The target is a domain of a bacterial response regulator, a kind of protein that relays signals in two-component systems. Its site centres on the strand V106 to A108, flanked by loop residues such as T89, D103 and P105 and by a helix running through R115, S118 and V123.

Target sequence: MTLGSQRRALIVEDEYLFAMSLAVDMQALGFDTCDVAANAQDAFLQAMENLPDIVLMDVNLEGGREGIEAARWLREVGDVPVVFVTAYTDRDTVERIHEQVPDAPVIAKTLYRERLPSVVAAVQASW

Starting nanobody: QVQLVESVGGLVQPGDSLRLSCAASGPNFNWPLIAWFRQVPGKEREFVSHILPGDETNYADSVEGRFTISRDSAKRTVYLQMNTLAPEDTAAYYCAASLLLVDNLRPVEVYSSWGQGTLVTVSS

Here is the predicted structure of the unmutated complex.
Amino acid sequence: MTLGSQRRALIVEDEYLFAMSLAVDMQALGFDTCDVAANAQDAFLQAMENLPDIVLMDVNLEGGREGIEAARWLREVGDVPVVFVTAYTDRDTVERIHEQVPDAPVIAKTLYRERLPSVVAAVQASW
Amino acid sequence: QVQLVESVGGLVQPGDSLRLSCAASGPNFNWPLIAWFRQVPGKEREFVSHILPGDETNYADSVEGRFTISRDSAKRTVYLQMNTLAPEDTAAYYCAASLLLVDNLRPVEVYSSWGQGTLVTVSS
Repeated sequence: MTLGSQRRALIVEDEYLFAMSLAVDMQALGFDTCDVAANAQDAFLQAMENLPDIVLMDVNLEGGREGIEAARWLREVGDVPVVFVTAYTDRDTVERIHEQVPDAPVIAKTLYRERLPSVVAAVQASW
Repeated sequence: QVQLVESVGGLVQPGDSLRLSCAASGPNFNWPLIAWFRQVPGKEREFVSHILPGDETNYADSVEGRFTISRDSAKRTVYLQMNTLAPEDTAAYYCAASLLLVDNLRPVEVYSSWGQGTLVTVSS
């Protein structure tokens, strides 16, 4: 039986070991290709070359909050589903996320292993 | 943004049951955390129950065993089945949604979208 999964995940995270942990978890969830970008520019270039089926986005890239703007651009150019996985869940950050990328779930990094499977399943059901 | 519409509440007798529904529209209904809150006049909104992505459910102590939250994803609707109603359950009931998954999901501040509220009155 073919699972029908030819799905690509793009993980945008500048901490290498965490990015690899996310990639392992996404592979276990059926994403055959899990690519990593360490910054917003690389994420954009990789997505434009081969549009991913889902993006896992850190808010804080290269010492700033470039992840929110990167997600907005990816959403605009490719209508790509974005899930934020971030240490920054304060009110101001969450409000900015909702304004820029209004339908993106936000998972606290400390909960990613617990919550990622159900969030990804919900994203897949929306396809 | 998730848009939420509650069903009409009602006036019931002690011991009766009532089911509230919350219809959700907009993109990505299956992603949000959906909760029910209630508010008695003169008091702050209090958590009643929530259902997470993946159908994990939690309840306030005051309603556990009597109330059941459930979801029909095909209809994009969340239900609150309220059994064994008592006068202390009289309140305005609100459904609420959040895309934020943090450790404590009971504070009202977690929820960014709210329904208009619906009144449930249990006779004394």

Numbering runs sequentially along each chain, without an antibody numbering scheme. Every structure and every effect on binding here is computed, reflecting how a prediction rates the interface, and none is measured.

What does L100F do in the binder's CDR3? It underperforms the starting design in silico and is dropped. The leucine nestles against target T89, V94 and V106, whereas the phenylalanine version cannot be placed reliably. A rigid ring may be too bulky there.

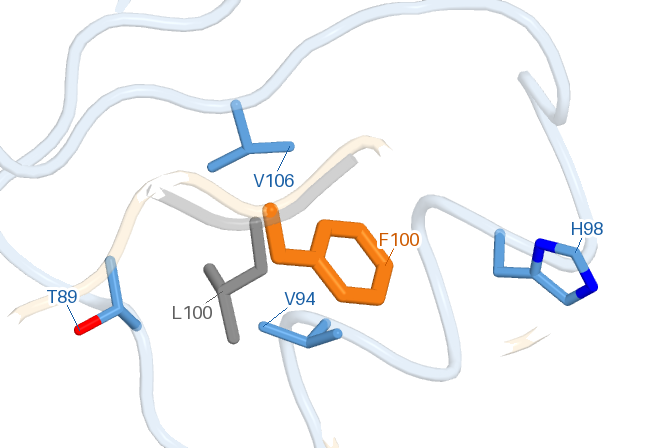
L100F near target T89, V94 and V106, with the old side chain gray, the new one orange and target residues blue. These views use one predicted model apiece and draw its polar contacts as dashes; only those that persist from model to model count as bonds in the text.

How does L99R/E109D, also in CDR3, fare? It is a far poorer predicted binder, with an uncertain pose. Binder L99 lies along target D103, A104 and P105 and forms a backbone hydrogen bond with V106, while binder E109 has no lasting contact. Arginine may suit that surface badly, but the edits are not separated.

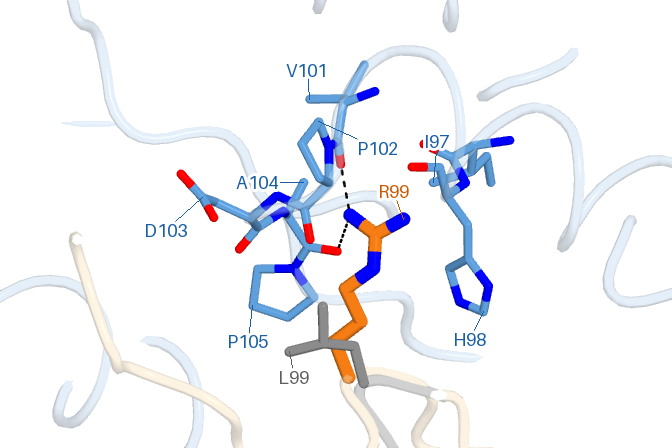
L99R beside target D103, A104 and P105.

What comes of N28D/W31D/V102A? The predicted loss is large, and no dependable pose emerges. In CDR1, N28 rests on target D103 and W31 grazes A122 and S126; in CDR3, V102 meets T89. An acid beside target D103 could be repelled, and the smaller side chains could leave gaps.

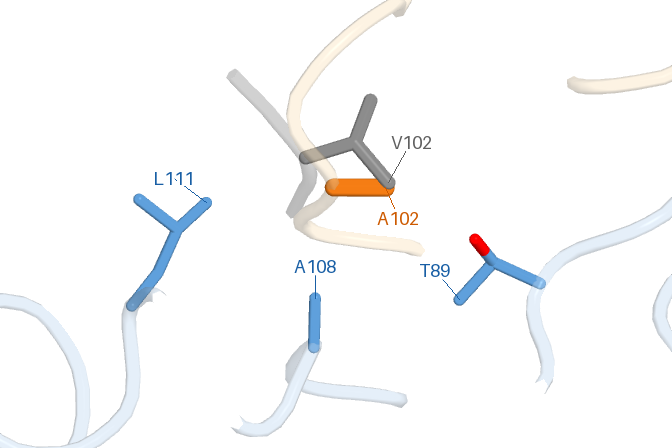
V102A near target T89, A108 and L111.

What about N28R alone? It outperforms the start in silico and becomes the running best. The arginine keeps the contact with target D103, reaches W127 and forms a salt bridge with D79. A long, positive side chain plausibly suits this acidic patch.

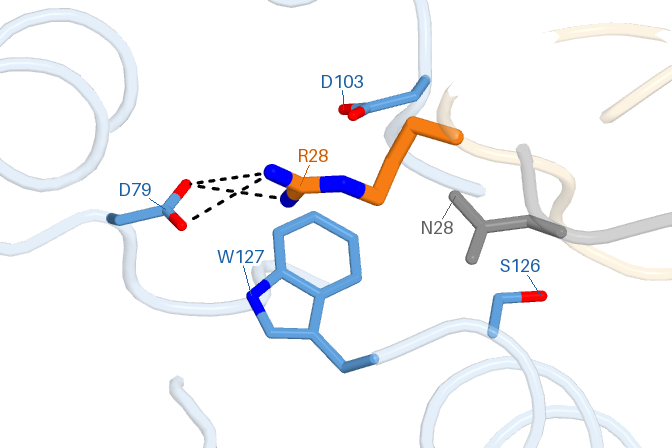
N28R near target D79, D103 and W127, with the old binder laid onto the new pose.

How does L101W in CDR3 compare? This step is a large predicted loss and is discarded. Like leucine, tryptophan hydrogen-bonds through its backbone to target V106 and A108 and touches R115, and it adds I107 and V119. However, binder P53 loses target S118, so the ring may be unsettling CDR2.

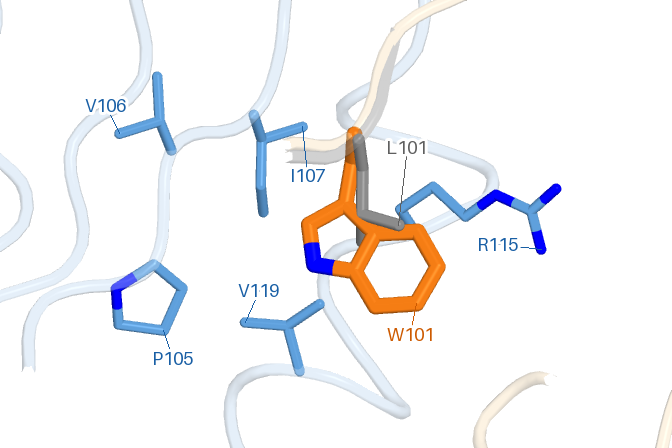
L101W among target V106, I107, R115 and V119.

Where does R28K/V102Y/D103E lead? It underperforms badly in silico. Beforehand, binder R28 pairs with target D79, V102 meets T89, and the binder's own D103 brushes T110 and L111. Both charges survive, so side-chain shape may matter, but the new pose is too uncertain to show how.

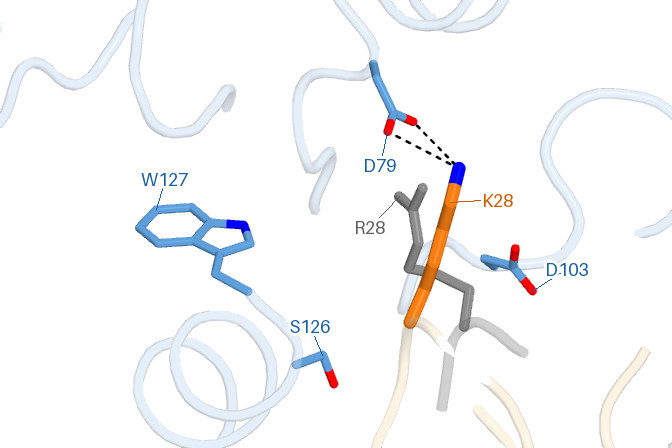
R28K near target D79, D103 and W127.

What happens with N30L/G54D/L99Y, an edit in each CDR? The result is a better predicted binder and the new running best. Binder position 30 trades a hydrogen bond to the backbone of target S126 for nonpolar contact with P105 and V123. D54 presses against and hydrogen-bonds with target S118, which glycine only skims, while Y99 keeps leucine's contacts. Binder Q1 and V2 gain hydrogen bonds with target D103, and R28 shifts from W127 to R75, though E56 loses its salt bridge with R115. Closer packing may explain the gain, but no single edit can claim it.

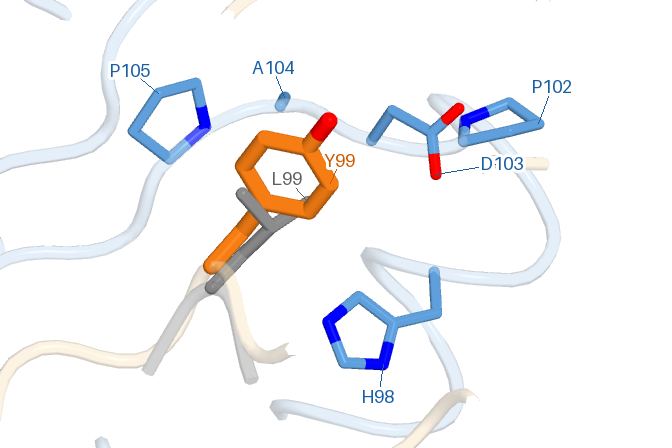
L99Y beside target D103, A104 and P105.

How does the design respond to R28K/Y99R/V102L? It suffers a large predicted loss and no longer docks convincingly. The edits alter the binder residues that engage target D79, P105 and T89, respectively. Lysine at 28 and arginine at 99 each appear in an earlier losing step, but always alongside other edits.

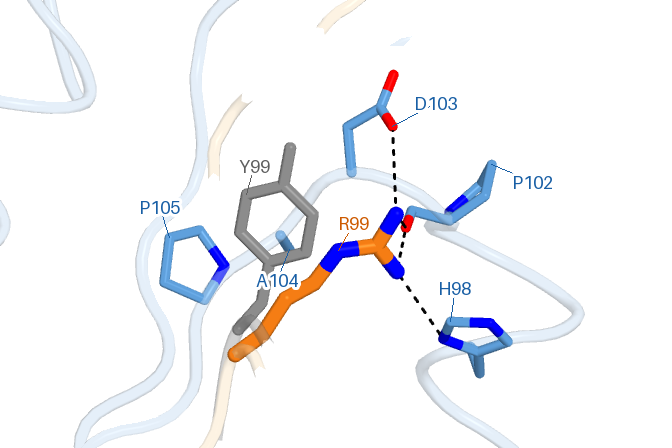
Y99R near target D103, A104 and P105.

What is the effect of R28N/F29H/D54T? It is a much poorer predicted binder, with no trustworthy pose. Asparagine cannot form the salt bridge with target D79, and threonine may fit S118 differently from aspartate. Binder F29 only grazes target S126, though it could help shape CDR1.

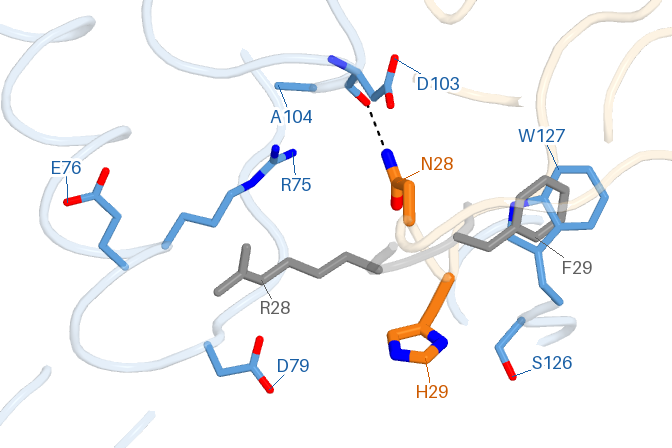
R28N/F29H near target R75, D79, D103 and S126.

What does L101W/Y111F bring? A predicted gain makes it the running best. The leucine in this design has a backbone hydrogen bond with target V106 and touches I107 and R115. Tryptophan keeps these, restores the backbone bond with A108 and spreads across V106, S118 and V119. Binder D54 gains a hydrogen bond with S118, while position 111 stays clear of the target. Since L101W alone loses earlier, its value seems to depend on the intervening edits, on Y111F, or on both.

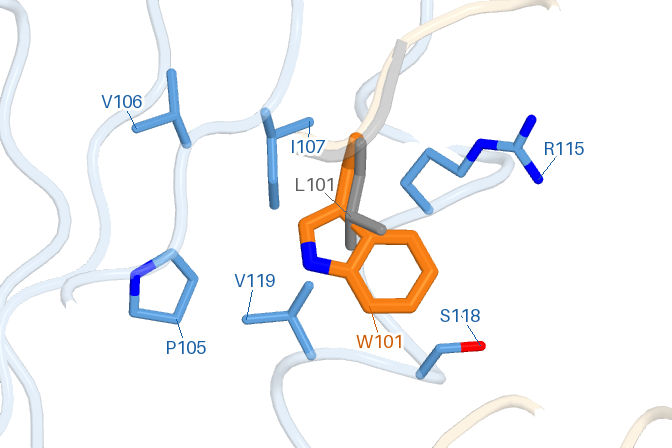
L101W among target I107, R115, S118 and V119.

How does S112V, late in CDR3, turn out? It falls far short of the running best in silico. Serine has no regular target partner, whereas valine touches H98, and binder R28 regains target W127. These contacts do not explain the loss.

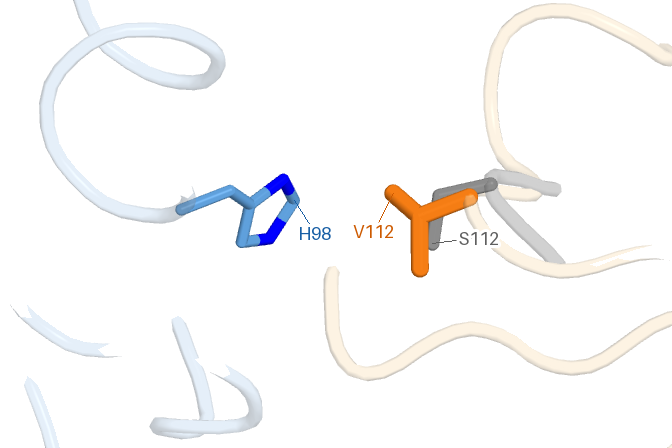
S112V beside target H98.

What follows from D103M/L105E in the binder's CDR3? The predicted loss is large. Binder D103 has a backbone-mediated hydrogen bond with target R115, and L105 leans against that arginine. Methionine merely brushes L111 and R115, and glutamate finds no stable partner despite its opposite charge. Binder L100 also loses T89, and W101 loses its bond with A108, suggesting that the loop has loosened.

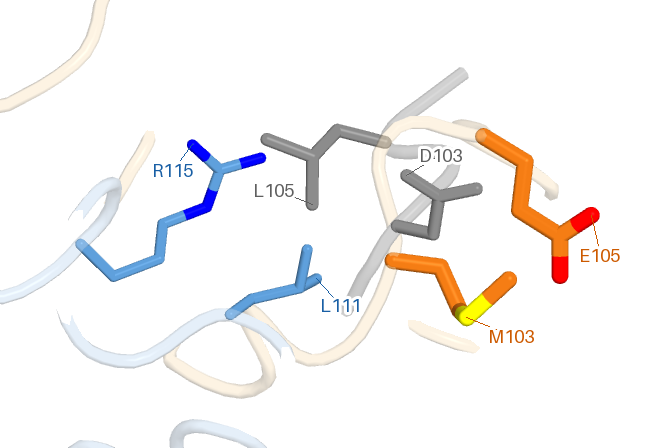
D103M/L105E near target L111 and R115.

What does D54Y do in CDR2? It yields a far poorer predicted binder. Tyrosine still touches target S118 and adds A121, but the hydrogen bond disappears, as does the contact between binder W101 and S118. A small polar group probably fits this helix face better than a bulky ring.

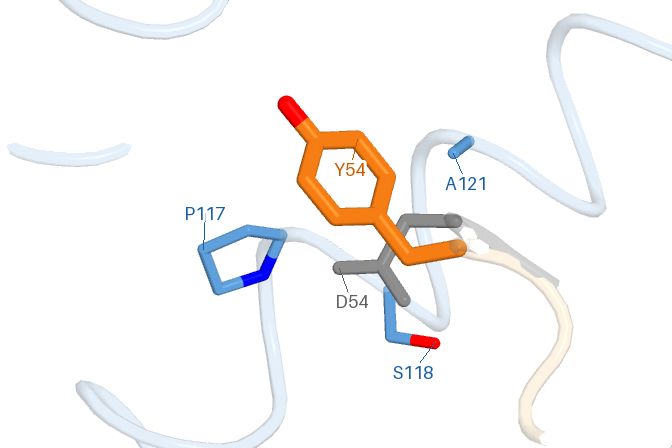
D54Y near target P117, S118 and A121.

How about Y99N/S112A? It underperforms heavily in silico, and its placement is unresolved. Binder Y99 covers target D103 and P105, while S112 makes no consistent contact. Asparagine may offer too little nonpolar surface, although the alanine could contribute too.

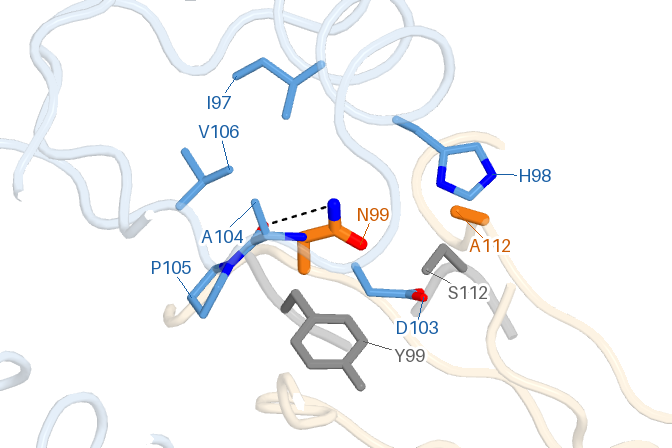
Y99N/S112A with target H98, D103, P105 and V106.

What results from L105I/S112R? This step brings a large predicted loss. The previously unengaged binder position 112 gains a salt bridge with target E95 and touches H98, but position 105 leaves R115 and only skims T89 and V94. Binder L100 loses T89, and W101 loses side-chain contact with V106 and S118. The new charge pair apparently cannot offset a disturbed core.

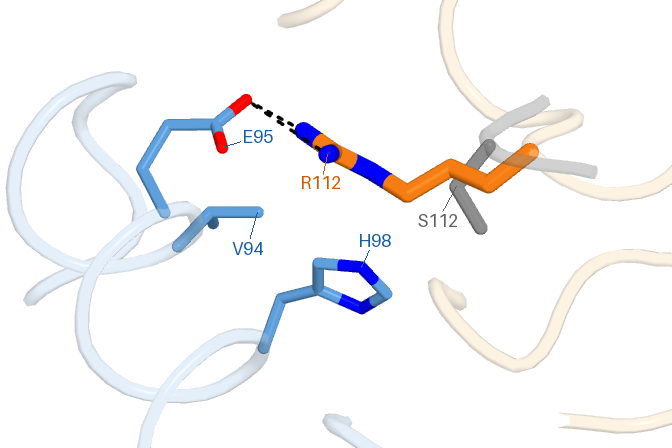
S112R near target V94, E95 and H98.

And R28N/D54G/Y99L? It is a far poorer predicted binder, without a credible pose. Restoring these starting residues removes the side chains that pair with target D79, hydrogen-bond to S118 and lay a ring over P105. The other retained edits seem to depend on at least one of them.

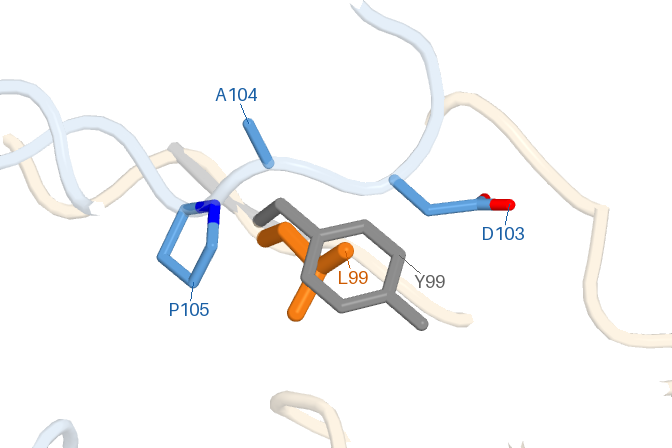
Y99L beside target D103, A104 and P105.

The best design overall carries N28R/N30L/G54D/L99Y/L101W/Y111F. It far outperforms the start in silico, and its interface is predicted with confidence.

Final nanobody: QVQLVESVGGLVQPGDSLRLSCAASGPRFLWPLIAWFRQVPGKEREFVSHILPDDETNYADSVEGRFTISRDSAKRTVYLQMNTLAPEDTAAYYCAASYLWVDNLRPVEVFSSWGQGTLVTVSS

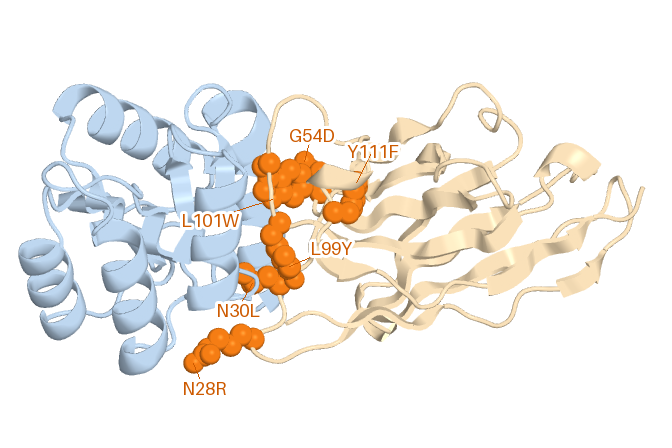
The final complex, with the target pale blue, the binder pale orange and side chains that differ from the start as orange spheres.

The predictions favor a CDR3 that pairs its backbone with target V106 and A108 and surrounds that strand with largely nonpolar side chains. In the binder, this means tyrosine at 99 over target P105, leucine at 100 against T89 and V94, and valine at 102 beside T89. Tryptophan at 101 covers target I107 and V119, but is favored only in the company of other edits. Binder D103 and L105 hold target R115.

Around this core, the predictions favor arginine at binder position 28 for target D79, leucine at 30 for P105 and V123, and a small hydrogen-bonding residue such as aspartate at 54 for S118. They disfavor phenylalanine at 100, tyrosine at 54 and valine at 112. Arginine or asparagine at 99, lysine at 28 and replacements at 102, 103 or 105 also look risky, though these appear only in combinations. Extra contacts at the rim are not expected to help when the central ones weaken.